Side-chain edits in a minibinder against a DUF6129 domain-containing protein

The target is a DUF6129 domain-containing protein from Gammaproteobacteria.

Target sequence: MAENAAHHDLLEIETIGRRLDKETSIDDNTLVRLKKDFSHLRFTLCSEDDTAEREPFEQYEKFDLHLLGAGSGCLGLTMDTSNYCGVVVALREEG

Starting binder sequence: RVLPFAEVQRGNLRVRAFPSSDPGQGLVFIYRDGRVEAIFFAFIRAEQIDEVADNADEIRARLQ

Every structure here is modeled rather than measured, so read each effect on binding as a prediction.

The starting binder is the first baseline, and R1V edits its opening loop, where Arg1 forms salt bridges with the target's Asp49 and Glu93. The variant is predicted to associate as readily as the baseline and is not kept. Valine finds no steady partner, and binder Val2 loses its backbone hydrogen bond to target Ser47. Ion pairs at a chain end may be worth little because water competes for the charges.

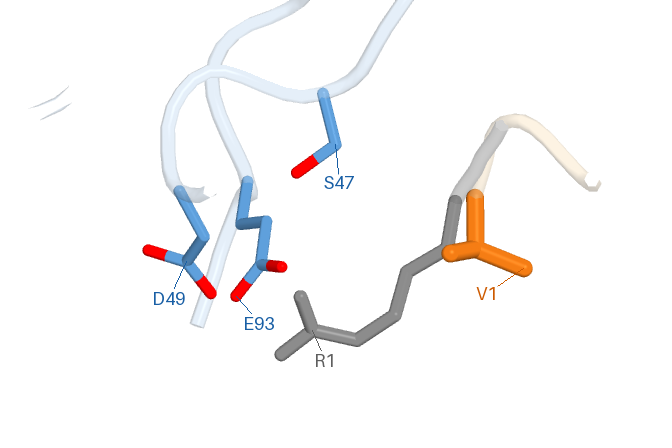
R1V beside target Ser47, Asp49 and Glu93, with the old side chain in gray, the new one in orange and target residues in blue. Dashes in these pictures mark polar contacts in a single prediction; the text follows the consensus of the predictions, so the two can differ.

A38Y puts a large aromatic group on the binder's fourth strand, where Ala38 has no steady contact with the target. Modeled binding is probably indistinguishable from the baseline's, so alanine stays. The tyrosine rests on target Cys74, binder Asp22 and Gln25 add contacts with target Arg42, and binder Ile39 pairs its backbone with target Leu75. Extra contacts need not improve a design.

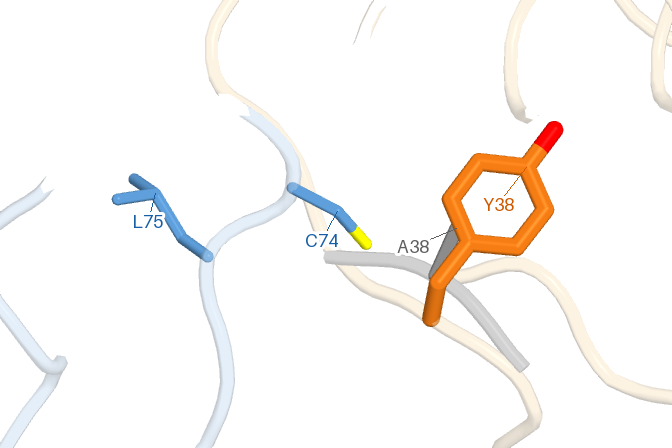
A38Y with target Cys74 and Leu75.

E37Y replaces the neighboring binder residue, Glu37, which also lacks a lasting partner on the target. After this edit, the binder is expected to match the baseline in affinity, and glutamate remains. Tyrosine does not engage the target either, which likely explains the tie. Elsewhere, binder Gln25 gains a hydrogen bond to target Arg42, while binder Val2 loses its bond to target Ser47.

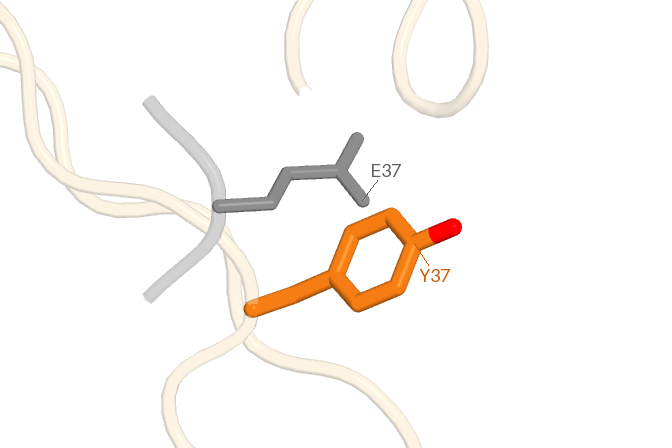
E37Y, with no target residue near enough to draw.

I30F enlarges Ile30, a residue of the binder's third strand that makes no consistent target contact. The variant is computed to bind about as readily as the baseline and is set aside. Phenylalanine likewise stays out of the interface, so the target probably meets much the same surface.

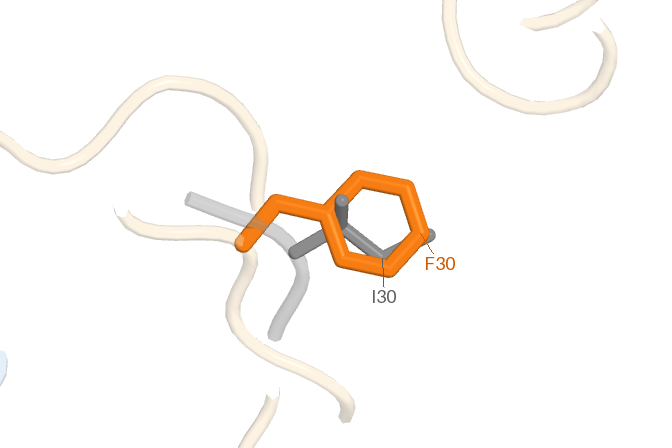
I30F, with no target residue in drawing range.

I39V removes a methyl group from Ile39, which lies on the binder's fourth strand against target Leu77. The prediction is tighter binding, and this variant becomes the baseline. Valine keeps the Leu77 contact and adds a backbone-to-backbone hydrogen bond with target Gly76, while binder Gln25 bonds to target Arg42. Both side chains are beta-branched and suit a strand, but the smaller one may let the backbones settle closer together.

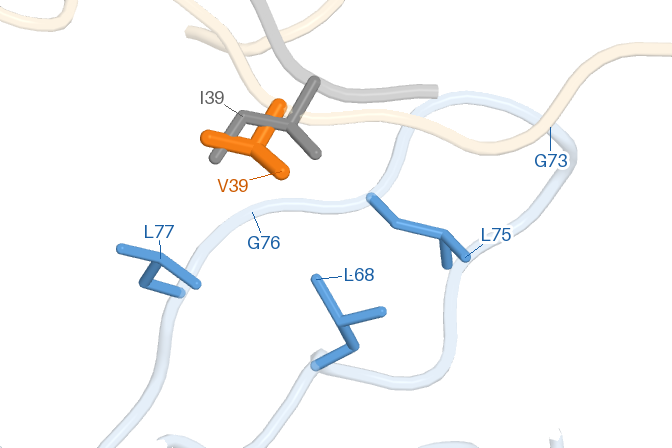
I39V among target Leu68, Gly73, Leu75, Gly76 and Leu77.

R1K changes the positive group at binder Arg1, which pairs with target Asp49 and Glu93. Predicted affinity is level with the baseline, so arginine stays. Lysine holds the salt bridge to Asp49 alone, suggesting that the link to Glu93 is dispensable.

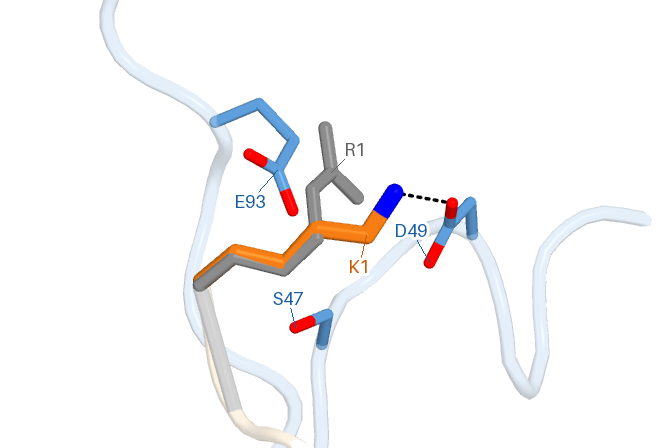
R1K near target Ser47, Asp49 and Glu93.

R16K makes the same exchange on the binder's second strand, where Arg16 forms a salt bridge with target Asp50. The variant is predicted to associate far more readily than the baseline and takes its place, carrying I39V along. Lysine preserves the salt bridge, and binder Tyr31 now leans on target Ala52. Lysine's compact amine may fit here better than arginine's broad guanidinium group, although the contacts alone do not explain so large a gain.

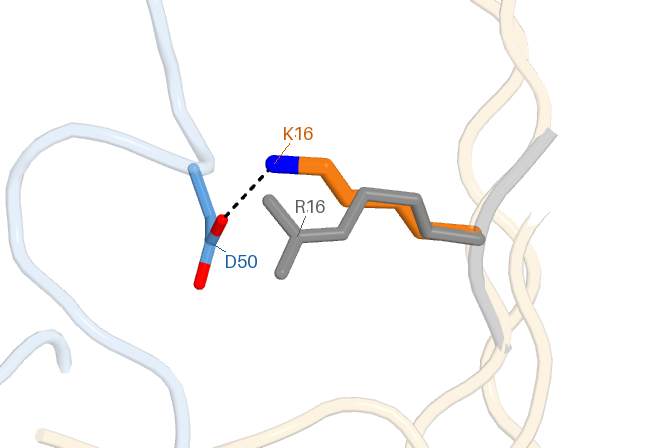
R16K with target Asp50.

R1Q substitutes a neutral, polar side chain for binder Arg1, the partner of target Asp49 and Glu93. In the models, binding is probably no tighter or looser than the baseline's, and the edit is dropped. Glutamine gives up the salt bridges and only grazes target Ser47, again implying that charge matters little here.

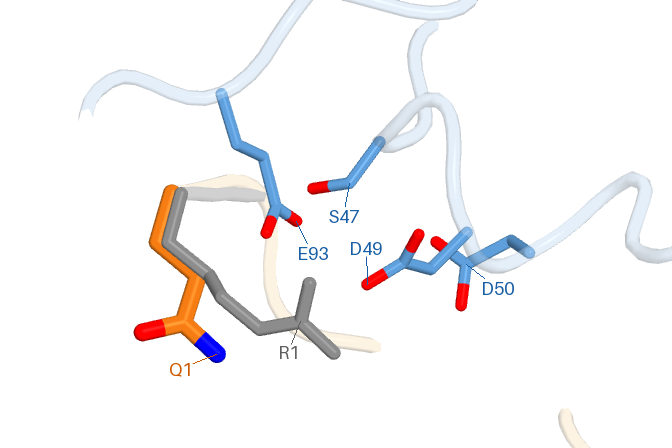
R1Q beside target Ser47, Asp49, Asp50 and Glu93.

R1P trades the same binder arginine, with its links to target Asp49 and Glu93, for a rigid ring. The binder is expected to show parity in affinity with the baseline, which stands. Proline makes only faint contact with target Ser47. This terminus seems as tolerant of shape as it is of charge.

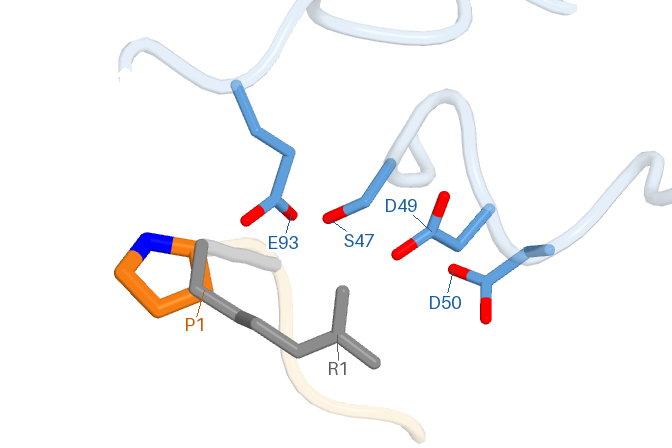
R1P beside target Ser47, Asp49, Asp50 and Glu93.

F40V shrinks Phe40, a residue of the binder's fourth strand with no steady hold on the target. The variant is predicted to associate less readily than the baseline, so phenylalanine stays. Valine just brushes target Cys74, and packing is lost between binder Asp22 and target Arg42 and between binder Phe41 and target Leu68. The ring may support the binder's own structure, positioning the residues that do meet the target.

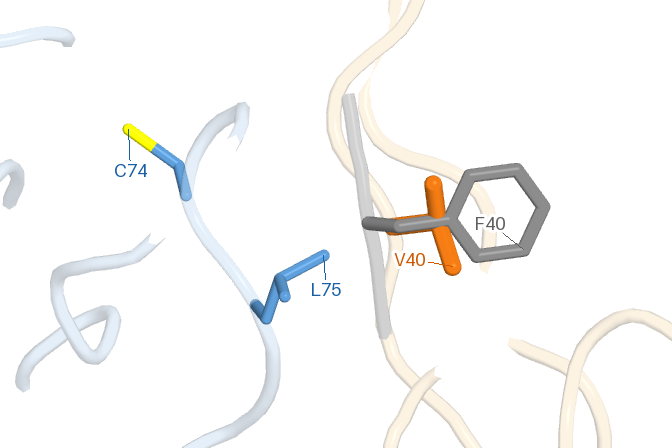
F40V with target Cys74 and Leu75.

L63M alters the binder's helix, where Leu63 lightly touches target Gly73 and Cys74. Computed binding is hard to tell from the baseline's, and leucine is retained. The flexible methionine settles against target Cys74 and Leu75, but the cost of ordering its side chain may offset the closer packing.

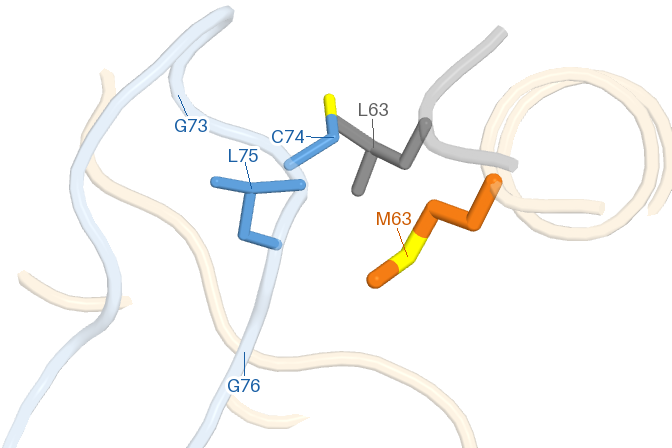
L63M alongside target Gly73, Cys74, Leu75 and Gly76.

F40Y adds a hydroxyl to binder Phe40, which has no regular target partner. After this edit, predicted affinity matches the baseline, and nothing is carried forward. Tyrosine only skims target Cys74 and Leu75. Taken with the valine variant, this suggests that the position needs a bulky ring and is indifferent to the hydroxyl.

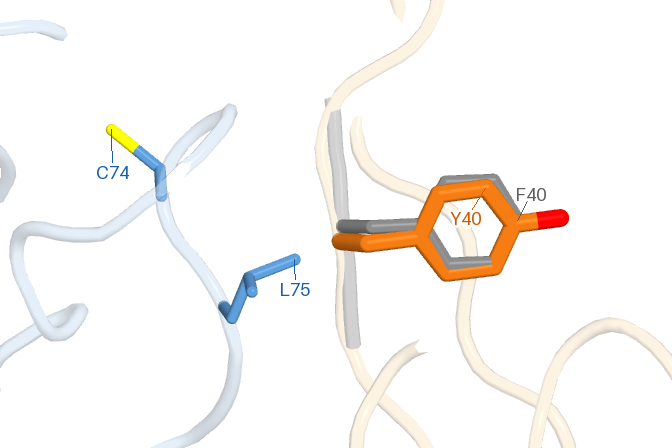
F40Y with target Cys74 and Leu75.

V2P replaces binder Val2, a loop residue that nestles against target Leu45, Cys46 and Leu91 and makes a backbone hydrogen bond to target Ser47. The variant is expected to associate as readily as the baseline, so valine remains. Proline covers the same patch but loses the hydrogen bond. The nonpolar packing probably matters more than that bond.

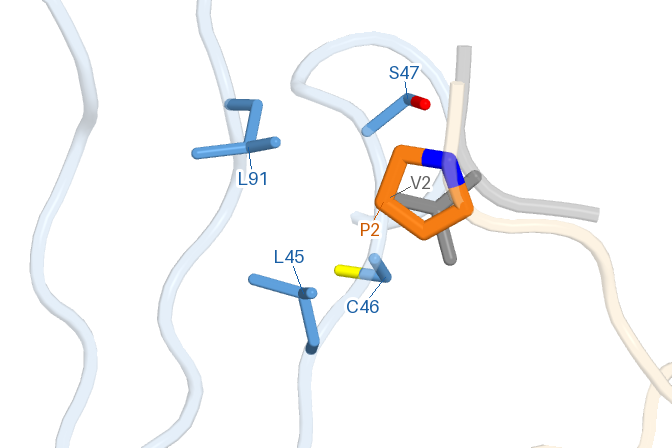
V2P against target Leu45, Cys46, Ser47 and Leu91.

R1K returns on the baseline that now contains Lys16, with binder Arg1 still paired to target Asp49 and Glu93. Its modeled binding is probably indistinguishable from the baseline's, and arginine stays. This time lysine reaches Glu93 as well as Asp49. A tie with or without that bridge supports the view that it contributes little.

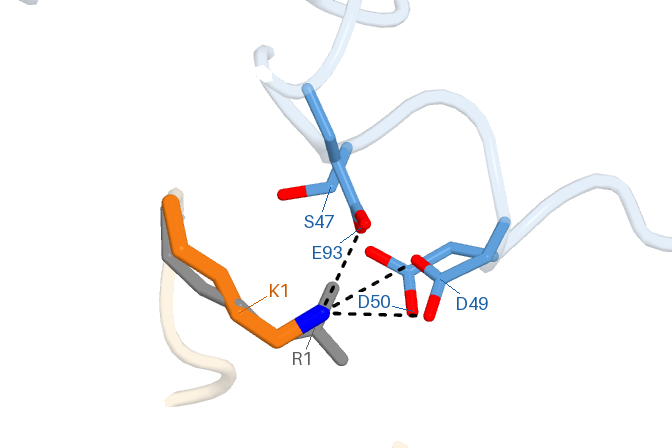
R1K near target Ser47, Asp49, Asp50 and Glu93.

V36T swaps a methyl for a hydroxyl on the binder's fourth strand, where Val36 lies against target Arg54 and makes a backbone hydrogen bond to target Glu53. The binder is predicted to lose affinity relative to the baseline, so the edit is not kept. Threonine preserves those contacts and adds a hydrogen bond to Glu53, while binder Phe29 gains packing with target Thr51. However, binder Arg1, Tyr31 and Arg35 lose their contacts with target Glu93, Ala52 and Glu53, respectively. The new bond may not repay the cost of stripping water from the hydroxyl and disturbing nearby packing.

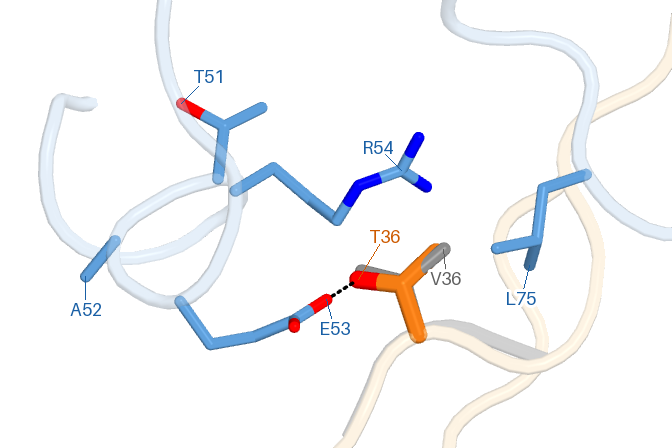
V36T among target Thr51, Ala52, Glu53, Arg54 and Leu75.

F29L removes the ring of Phe29, which sits on the binder's third strand in glancing contact with target Asp50, Thr51 and Leu77. The variant is computed to associate less readily than the baseline and is set aside. Leucine still grazes Asp50 and Thr51 but misses Leu77. Binder Leu27 gains contact with target Val88, while binder Tyr31 leaves target Ala52. The ring plausibly fills space and braces its neighbors in a way leucine cannot.

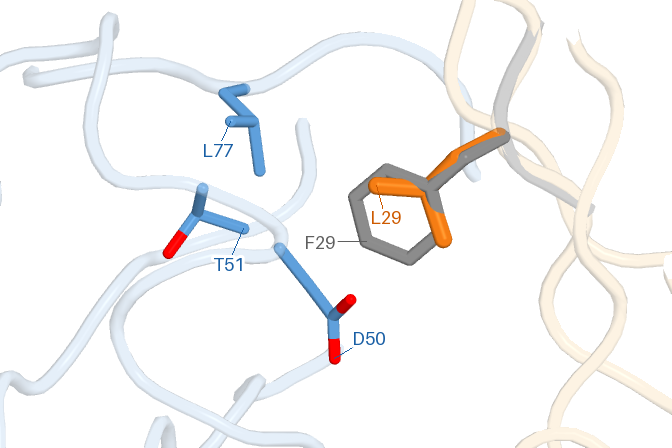
F29L with target Asp50, Thr51 and Leu77.

F41M puts a flexible chain in place of Phe41, which rests on target Arg42 and Leu68 from the binder's fourth strand. Binding is predicted to be tighter than the baseline's, and the edit joins I39V and R16K in a new baseline. Methionine stays against Arg42, exchanges Leu68 for target Cys74, and forms a backbone-to-backbone hydrogen bond with that cysteine. Binder Leu27 and Phe29 also settle onto target Val88 and Thr51, respectively. A slimmer nonpolar side chain may let the strand approach the target loop, much as proposed for I39V.

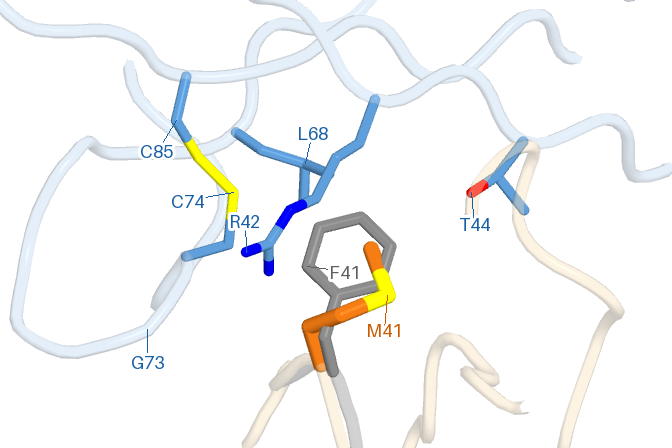
F41M among target Arg42, Thr44, Leu68, Gly73, Cys74 and Cys85.

V2I lengthens binder Val2, which contacts target Leu45, Cys46 and Leu91 and has a backbone hydrogen bond to target Ser47. Expected affinity is on a par with the baseline, so valine stays. Isoleucine reproduces all these contacts, suggesting that valine already covers the patch adequately.

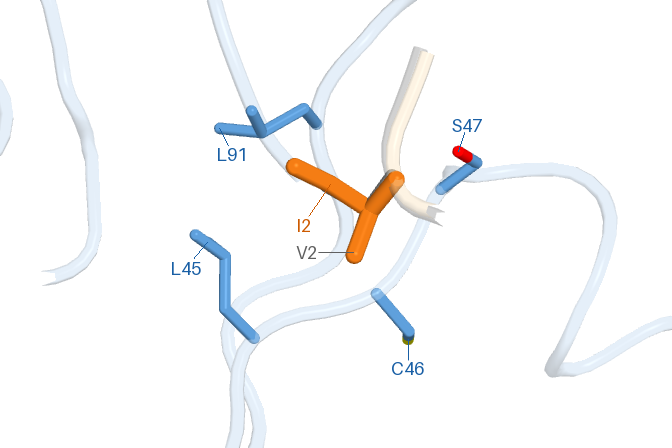
V2I against target Leu45, Cys46, Ser47 and Leu91.

K16Y places a neutral aromatic group where binder Lys16 forms its salt bridge with target Asp50. The variant is predicted to associate far less readily than the baseline, and lysine is retained. Tyrosine hardly meets Asp50, and binder Tyr31 and Arg35 lose their packing against target Ala52 and Glu53. Lost charge and added bulk probably both contribute, since the larger arginine also trails lysine despite making the salt bridge.

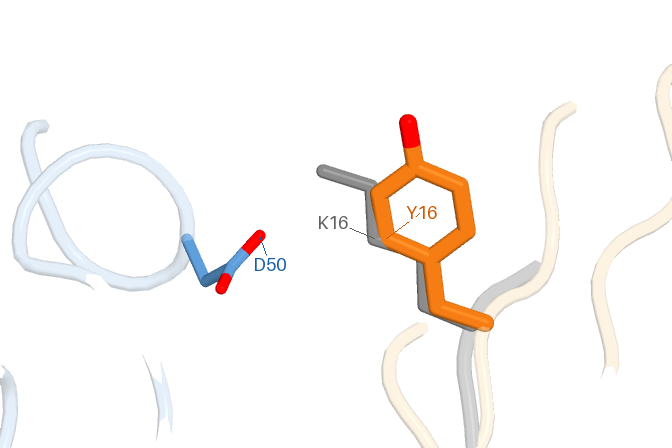
K16Y with target Asp50.

The best design overall combines I39V, R16K and F41M. It is predicted to bind far better than the starting binder, and its interface is modeled with confidence.

Final binder sequence: RVLPFAEVQRGNLRVKAFPSSDPGQGLVFIYRDGRVEAVFMAFIRAEQIDEVADNADEIRARLQ

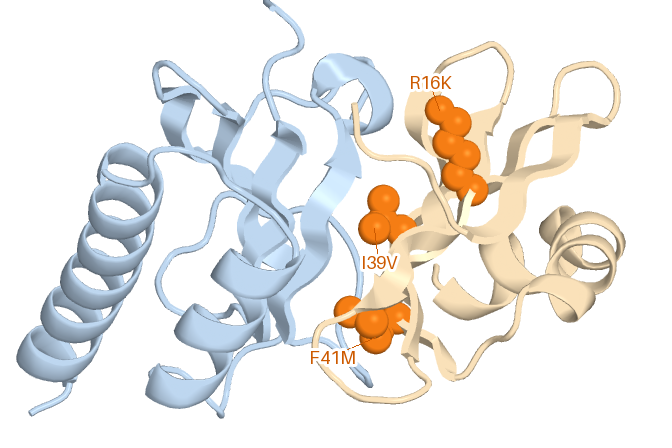
The whole final complex, with the target in pale blue, the binder in pale orange and the side chains changed by R16K, I39V and F41M as orange spheres.

Against this target, the predictions favor a compact positive group facing target Asp50: at binder position 16, lysine is strongly preferred to arginine or tyrosine. They also favor modest nonpolar side chains on the binder's fourth strand, where Val39 and Met41 pair their backbones with target Gly76 and Cys74. Binder position 36, next to target Glu53 and Arg54, does better with valine than with polar threonine. Aromatic rings are preferred at binder positions 29 and 40, even though the latter has little direct contact with the target.

At binder position 2, valine, isoleucine and proline all cover the target's Leu45, Cys46 and Leu91 patch with similar predicted affinity, and position 1 tolerates every replacement tried. Binder Phe18, Ser21, Asp22, Gln25, Leu27, Tyr31 and Arg35 also line the modeled interface, but no variant tests their preferences. The predictions argue against placing a neutral ring opposite target Asp50, trading the binder's rings at 29 and 40 for smaller aliphatic groups, or accepting an edit merely because it adds a contact.